# Mutations in a minibinder against a DUF3168 domain-containing protein

The target is a DUF3168 domain-containing protein.

Target sequence: MSIVAIESALEERLMTLASPPPIAWEDVAFEPTTGQGYLRVHHLHNTPRDFTLVGDAAERLGIFQVDVVWPAGQGKVEAKQMAEQVAALFAPVQSLDAGNHRIDLTRTPSIAGGIPDEGWYTVPVSVNWRAFPA

Starting binder sequence: HHHHRKISRRKLRNIMFTAYNFFELVLGPEDFDYDFEEFVDKFDGKTADELVEAFEDFIDEMNDEHGDVIDDESAERLVKYLKYLLGL

Predicted complex (target, then binder):
């Protein structure tokens, strides 16, 4: 089961936002533009057992973390509206194809409260997923 | 810059929310015996650096209790994300 294929499928889904702000991809240099909101992506996952004696699930679990980072002082509405749009993309009635794997979105994405920090306001959106061989 | 001040409980709740969800995901409700407020209580009253240390200790505690449920790479990603939210 390829973790790269799973991460790519989640990122490709995020790219389907109607008017995406700039996206800070994991481990890619990113320079925020003053006054412009952006998304920041983190992949938080755990490796399940790497072997089975029978074809029981070689299941992977994880969180696709999408942080909505908005300029502070503009009010919380725009940041939270973007967070809701991200969450709607990953509604749990959907599965994603990742090559020879299927990704199930296991629950409604969670939206945390805002975190102010040094001119920015961050709203974390957590997308729970699990993946199986197709 | 603000790393020597204790983190307010309101900010702490929002910072730790993803970590809580991660443990609930990987352990499941039967093995992760914390509600959110109990989880947050373990980190209350700490500076950013103290919070990171307490969180690393918490990961070790969960792995001791449940048999290495969080591997080293996953723990490193989770701590890095926590540090990012803290501005460290």
């Amino acid at each position: 089961m390829s973790i790269v294929a799973i991460e790519s499928a989640l990122e490709e889904r995020l790219m389907t936002l109607a008017s995406p702000p700039p996206i800070a991809w994991e481990d890619v240099a990113f320079e925020p533009t003053t006054g412009q909101g952006y998304l920041r992506v983190h992949h938080l996952h755990n490796t399940p057992r790497d072997f089975t004696l029978v074809g029981d699930a070689a299941e992977r679990l994880g969180i696709f973390q999408v942080d909505v980072v908005w300029p502070a002082g503009q009010g919380k509405v725009e940041a939270k509206q973007m967070a809701e749009q991200v969450a709607a993309l990953f509604a749990p009635v959907q599965s994603l194809d990742a090559g020879n794997h299927r990704i199930d979105l296991t629950r409604t994405p969670s939206i945390a409260g805002g975190i102010p920090d040094e001119g920015w306001y961050t709203v974390p959106v957590s997308v729970n997923w699990r993946a199986f061989p197709a | 810059h603000h790393h020597h001040r204790k983190i307010s409980r309101r900010k702490l709740r929002n910072i730790m929310f993803t970590a809580y969800n991660f443990f609930e995901l990987v352990l499941g409700p039967e093995d992760f015996d914390y509600d959110f407020e109990e989880f947050v209580d373990k980190f209350d009253g700490k500076t950013a650096d103290e919070l990171v240390e307490a969180f690393e200790d918490f990961i070790d505690e969960m792995n001791d209790e449940h048999g290495d449920v969080i591997d080293d790479e996953s723990a490193e990603r989770l701590v890095k994300y926590l540090k990012y939210l803290l501005g460290l």

All structures and changes in binding described here come from calculation, and none has been checked by experiment.

## Y81F

Y81F, in helix 4 of the binder, is predicted to diminish binding. Tyr81 packs against His42, Leu44, Gln65 and Asp67 of the target and hydrogen-bonds to the last two. Phenylalanine keeps most of the packing but lacks the hydroxyl, so both bonds disappear, probably leaving these polar groups poorly satisfied. The starting design remains the running best.

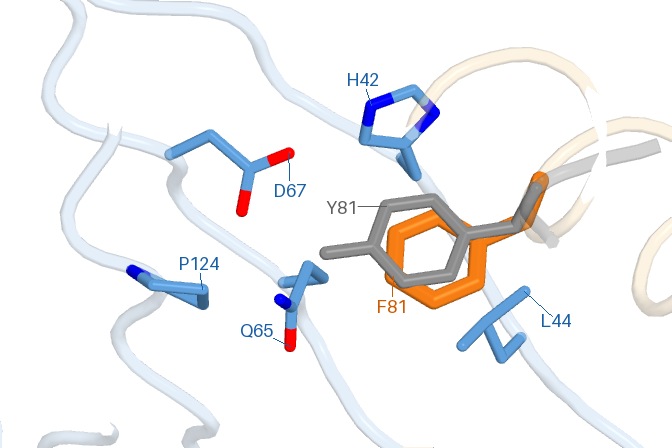
Y81F among target residues His42, Leu44, Gln65 and Asp67, with the old side chain in gray, the new one in orange and the target in blue. In every panel, a dashed line is a polar contact in that particular model; the text goes by what most predictions agree on, which may be fewer bonds.

## K11D/S74Q

With K11D/S74Q, predicted binding is weaker. In helix 1, Lys11 lies against the target's Ile115, whereas the shorter aspartate only grazes Pro116. In helix 4, Gln74 keeps the serine's hydrogen bond to the backbone of target His45 but loses the one to Asn46, as does the backbone of binder Asp71. Either mutation could be responsible, and neither is kept.

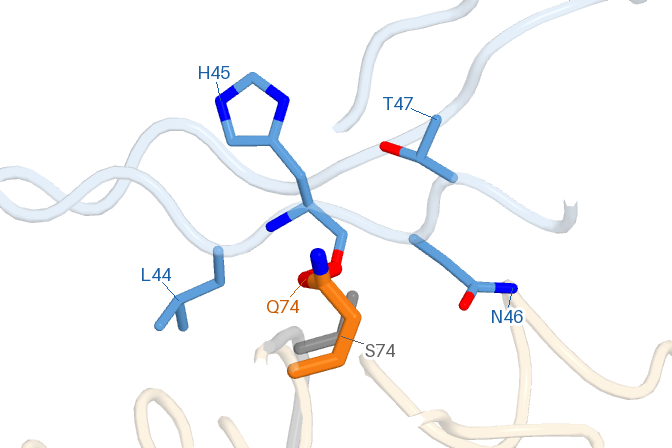
S74Q beside target residues His45, Asn46 and Thr47.

## Y81N

Y81N leaves predicted binding about the same and is not adopted. Asparagine gives up the tyrosine's packing and its bond to target Asp67 but still hydrogen-bonds to Gln65, while binder Lys11 gains a bond to the backbone of target Pro116. Together with Y81F, this suggests that a polar partner for Gln65 matters more here than an aromatic ring.

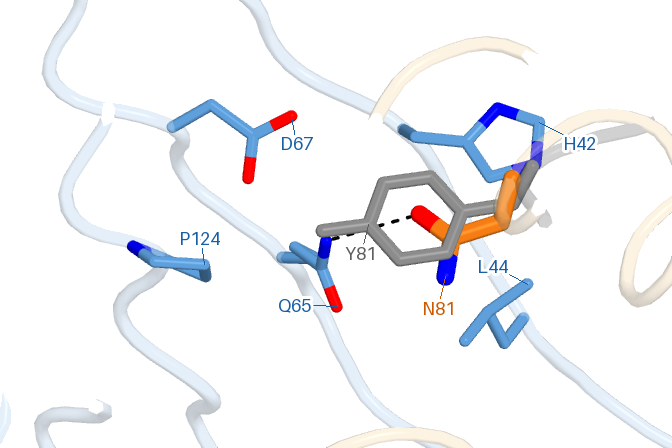
Y81N with target residues His42, Leu44, Gln65 and Asp67.

## L25Y/L85W

The calculation neither favors nor disfavors L25Y/L85W. Leu25, in helix 1, rests on the target's Leu61 and Gly62; tyrosine keeps Leu61, reaches Arg107, Asn128 and Trp129, and hydrogen-bonds to Thr106 and the Trp129 backbone. In helix 4, Trp85 adds target Thr122 and Pro124 to the leucine's contact with Ile115. Binder Asn14 and Ile15, however, lose contacts along target residues 113 to 115, which may cancel the gains. The running best is unchanged.

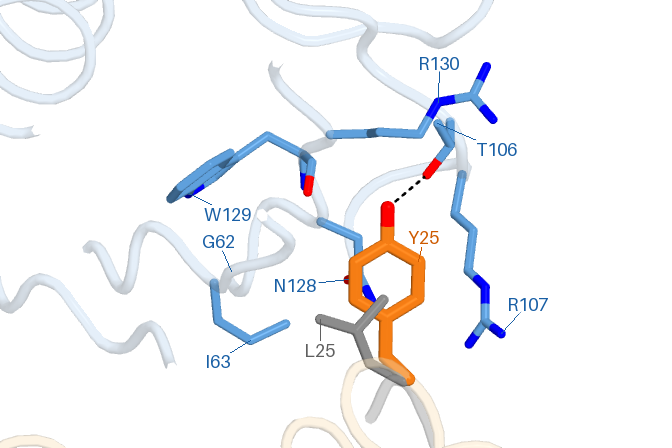
L25Y near target residues Thr106, Arg107, Asn128 and Trp129.

## L25M/E56K

The modelled interaction gets stronger with L25M/E56K. Met25 retains the leucine's contacts with target Leu61 and Gly62 and extends to Ile63, while nearby binder Asn21 gains packing on Ile63 and a hydrogen bond to Asn128. Position 56, in helix 3, has no lasting target contact as either glutamate or lysine. A better fit by the flexible methionine is plausible, although an effect of the charge reversal cannot be excluded. Both mutations enter the running best.

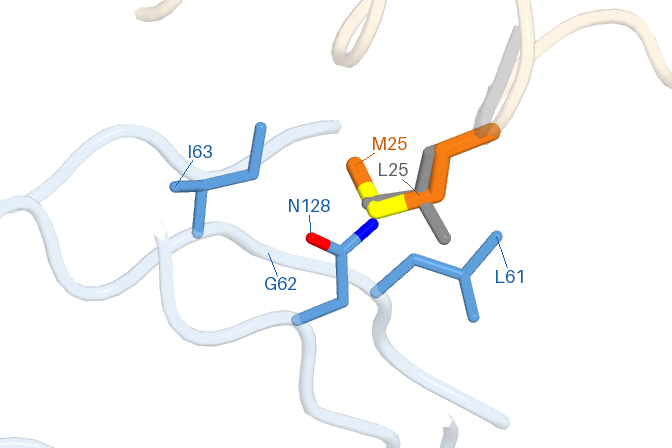
L25M against target residues Leu61, Gly62, Ile63 and Asn128.

## R77K

R77K makes little difference to predicted binding. Like arginine, lysine at this helix 4 position forms a salt bridge with the target's Glu26 and a hydrogen bond to the His43 backbone, so either long, positive side chain appears to serve. Arg77 stays in the running best.

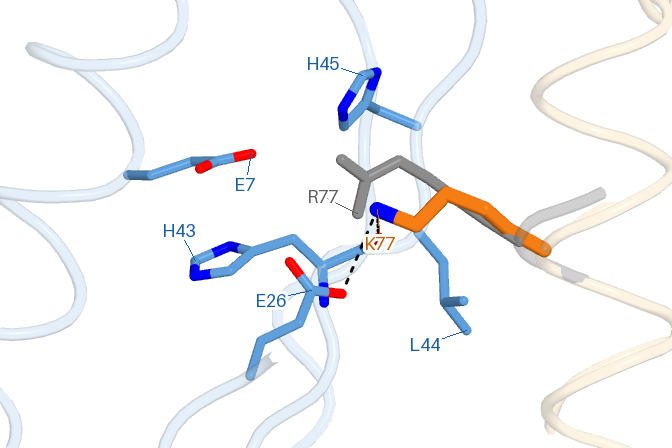
R77K with target residues Glu26 and His43.

## N21H

The calculation disfavors N21H, in helix 1. Asn21 packs on the target's Ile63 and hydrogen-bonds to Arg107 and Asn128; histidine keeps only the Arg107 bond. Its larger ring seems unable to reproduce the amide's geometry, and new contacts made by binder Lys11 and Arg77 evidently do not compensate. Asparagine is retained.

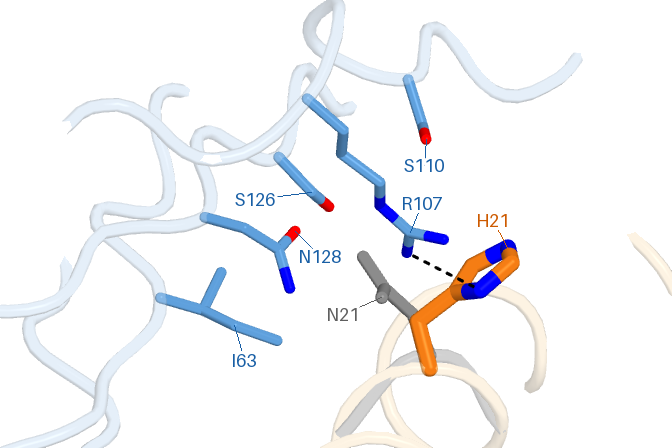
N21H near target residues Ile63, Arg107 and Asn128.

## I70L/L85A

Predicted binding is much weaker with I70L/L85A, and the pair is discarded. In the loop before helix 4, Leu70 packs on the target's Asn46, which isoleucine only brushes, but binder Val69, Asp71 and Ser74 all lose hydrogen bonds to that residue. Ala85, meanwhile, scarcely reaches the leucine's partner, target Ile115. The disrupted polar network and the lost hydrophobic contact may both contribute.

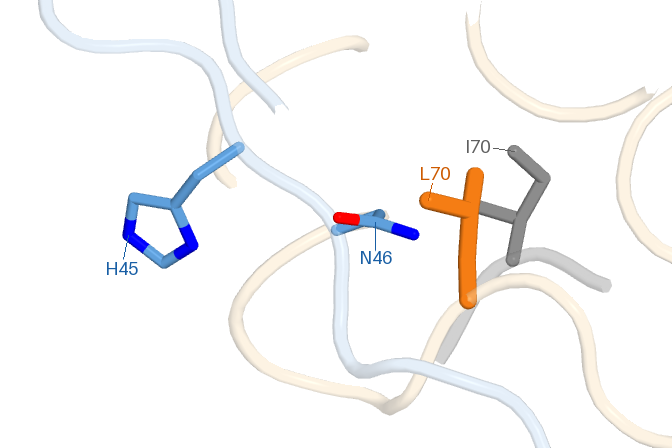
I70L beside target residues His45 and Asn46.

## N14L/L78Y

N14L/L78Y is predicted to diminish binding sharply. Asn14, in helix 1, packs on the target's Gly113 and Ile115 and hydrogen-bonds to the Gly114 backbone; leucine keeps only Ile115. In helix 4, Tyr78 packs on target Leu44, which Leu78 hardly meets. Binder Lys11, Ile15 and Leu85 all lose Ile115, suggesting that the helices sit differently on the target, though which mutation causes this is unresolved. Neither is carried forward.

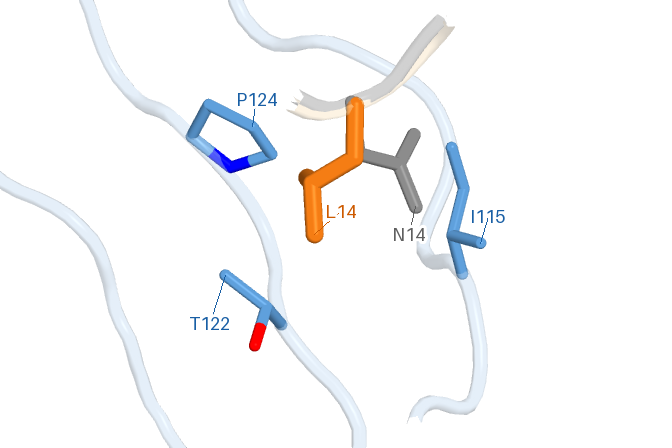
N14L near target residues Ile115, Thr122 and Pro124, with the old binder laid onto the new pose.

## R10K

Predicted binding is essentially unchanged by R10K. Neither side chain makes a persistent target contact from this helix 1 position, and the positive charge is conserved, so little effect would be expected. The running best keeps Arg10.

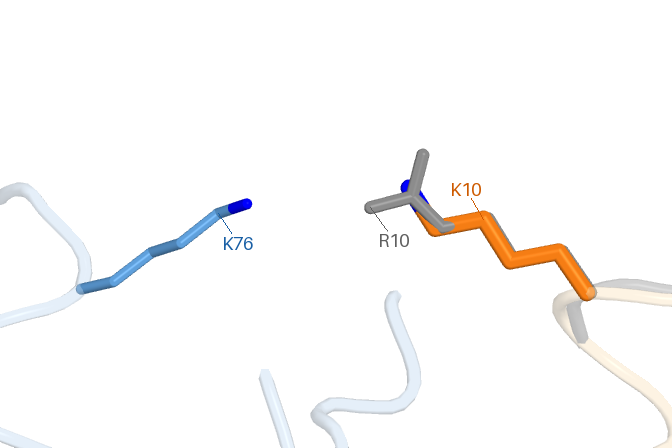
R10K with target residue Lys76.

## F22I

F22I weakens the modelled interaction and is set aside. From helix 1, Phe22 covers the target's Leu44, His45 and Ile63, whereas isoleucine misses His45. Both residues are hydrophobic, so the reach and flat face of the ring are the likely advantage.

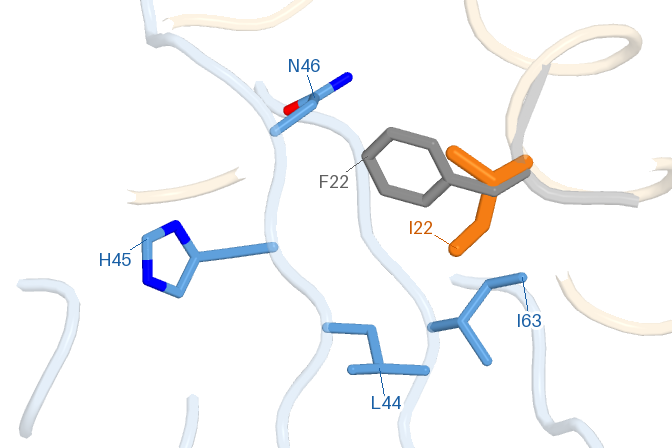
F22I against target residues Leu44, His45 and Ile63.

## L85F

L85F is strongly disfavored by the calculation. Phenylalanine keeps the leucine's contact with target Ile115 and adds Asp67 and Thr122, while binder Tyr81 loses Leu44. A nonpolar ring against the Asp67 carboxylate may be costly. Size alone is a poor explanation, since the larger tryptophan, which does not pack on Asp67, was tolerated alongside L25Y. Leu85 remains.

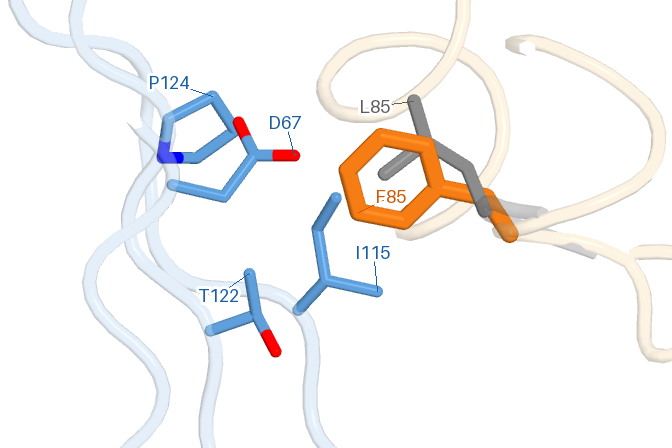
L85F among target residues Asp67, Ile115, Thr122 and Pro124.

## R77H

Predicted binding is weaker with R77H. The arginine's salt bridge to target Glu26 and hydrogen bond to the His43 backbone both vanish, leaving histidine in only marginal contact with His43 and Leu44. Being shorter and largely uncharged, it probably lacks what arginine and lysine share. The running best stands.

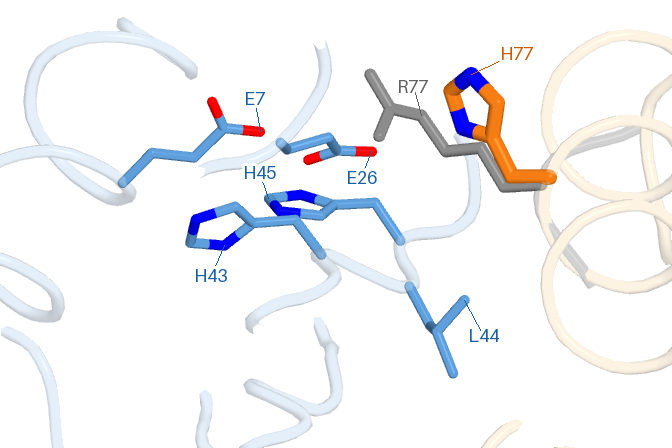
R77H with target residues Glu26, His43 and Leu44.

## E24D/S74A

E24D/S74A has no clear effect on predicted binding. In helix 1, the shorter Asp24 loses the glutamate's salt bridge to target Arg107. Ala74 still packs on target Asn46 but cannot make the serine's hydrogen bonds to it or to the His45 backbone. Binder Met25 gains a contact with target Asn128, yet the contacts do not fully explain why the losses cost so little. The pair is not adopted.

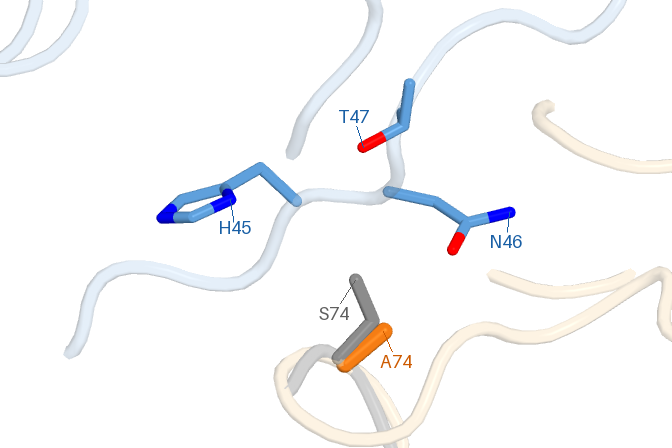
S74A beside target residues His45, Asn46 and Thr47.

## I15Y/E24Y

The modelled interaction gets far weaker with I15Y/E24Y, both in helix 1. Tyr15 packs on the target's Ile115 as isoleucine does, while Tyr24 gives up the Arg107 salt bridge and finds no stable partner. Binder Lys11 also loses Ile115, and Asp71 and Ser74 each lose a contact with target Asn46. Because the salt bridge was dispensable in the previous trial, disturbance by the added bulk seems the likelier cause, though it cannot be assigned to one tyrosine. Both are dropped.

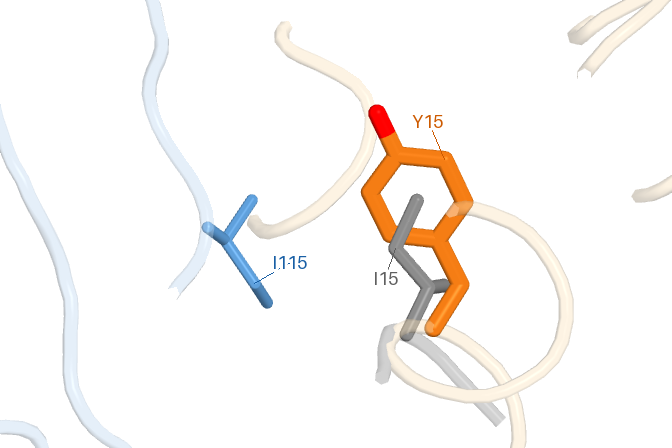
I15Y against target residue Ile115.

## Y84R

Y84R, in helix 4, is predicted to boost binding. Arginine packs on the target's Arg40 and His42, as tyrosine does, and binder Lys11 gains a hydrogen bond to the backbone of target Pro116. The new side chain also brings a like charge close to Arg40, and the Lys11 bond has appeared before without any net benefit, so the contacts leave the improvement unexplained. Arg84 joins the running best.

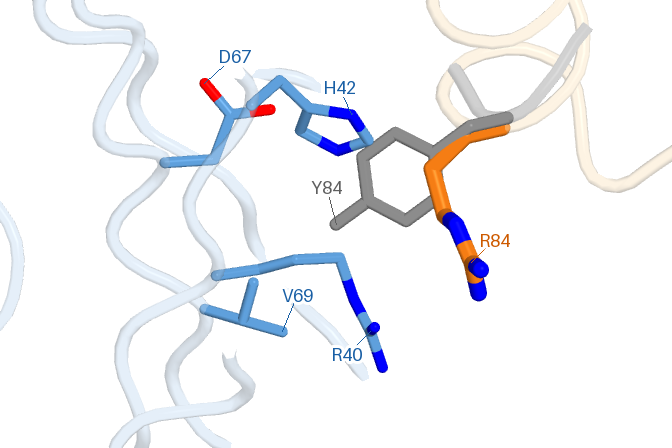
Y84R near target residues Arg40, His42 and Asp67.

## D71E

The calculation favors D71E, in the loop before helix 4. Glutamate preserves the aspartate's hydrogen bonds to the target's Asn46 and Thr47, packs on Asn46 and forms a salt bridge with Arg60. Binder Phe22 and Val26 also come to rest on Asn46, although Ser74 no longer packs there. The extra methylene probably lets the carboxylate reach Arg60 without breaking the existing network. The mutation is carried forward.

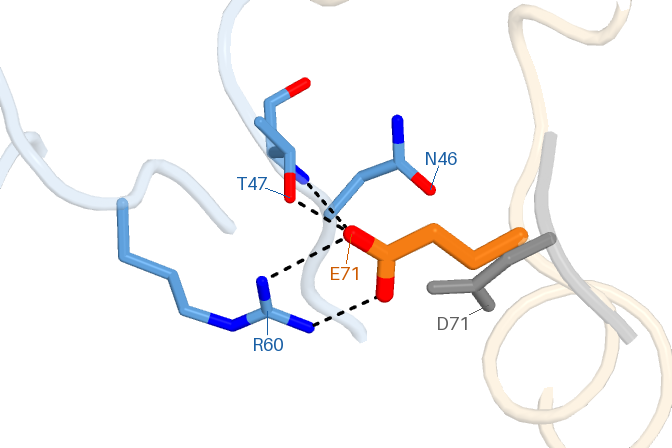
D71E with target residues Asn46, Thr47 and Arg60.

## The resulting design

The best design overall carries L25M/E56K/D71E/Y84R. Its predicted binding is much stronger than that of the starting design, and its interface is modelled with confidence.

Final binder sequence: HHHHRKISRRKLRNIMFTAYNFFEMVLGPEDFDYDFEEFVDKFDGKTADELVEAFKDFIDEMNDEHGDVIEDESAERLVKYLKRLLGL

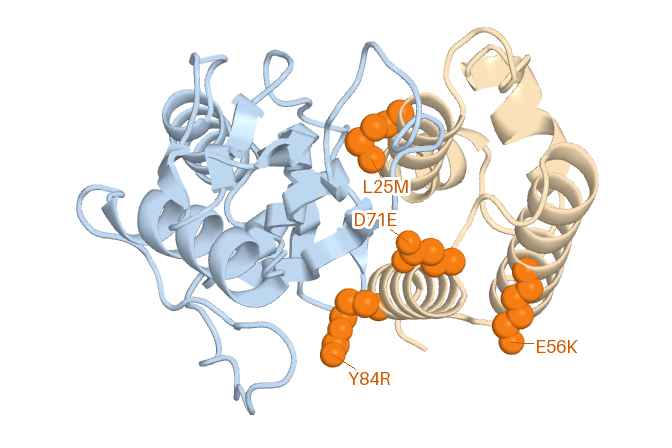
The whole final complex, with the target in pale blue, the binder in pale orange and the side chains that differ from the start as orange spheres.

## What the target wants from a binder

The predictions favor a binder that lays helices 1 and 4 across the target's strands, with the loop before helix 4 hydrogen-bonded to target Asn46 and Thr47. In that loop, glutamate is preferred to aspartate at position 71, where it also reaches target Arg60.

In helix 1, the calculations favor asparagine at 21, facing target Arg107 and Asn128, and phenylalanine at 22, over target Leu44, His45 and Ile63. Methionine at 25 suits the patch from Leu61 to Ile63, with the caveat that it was only tried with E56K. Binder Lys11, Asn14, Ile15 and Leu85 surround target Ile115 and appear worth preserving, although the first three were only changed in pairs with other positions.

In helix 4, the predictions call for a long, positive side chain at 77 to meet target Glu26, and a hydrogen-bonding one at 81, tyrosine or asparagine, to meet target Gln65. Arginine is favored over tyrosine at 84 for reasons that remain unclear, and leucine is the safest choice at 85. Lysine at 10 is tolerated, as is aspartate at 24 together with alanine at 74.

The calculations argue against histidine at 21 or 77, isoleucine at 22, and phenylalanine at 81 or 85. Every variant that breaks the backbone hydrogen bond from binder position 71 to target Asn46 is also predicted to bind more weakly, as is the one that pulls most of the surrounding side chains off target Ile115. Extra contacts alone are no guarantee of stronger predicted binding, particularly when they displace existing ones.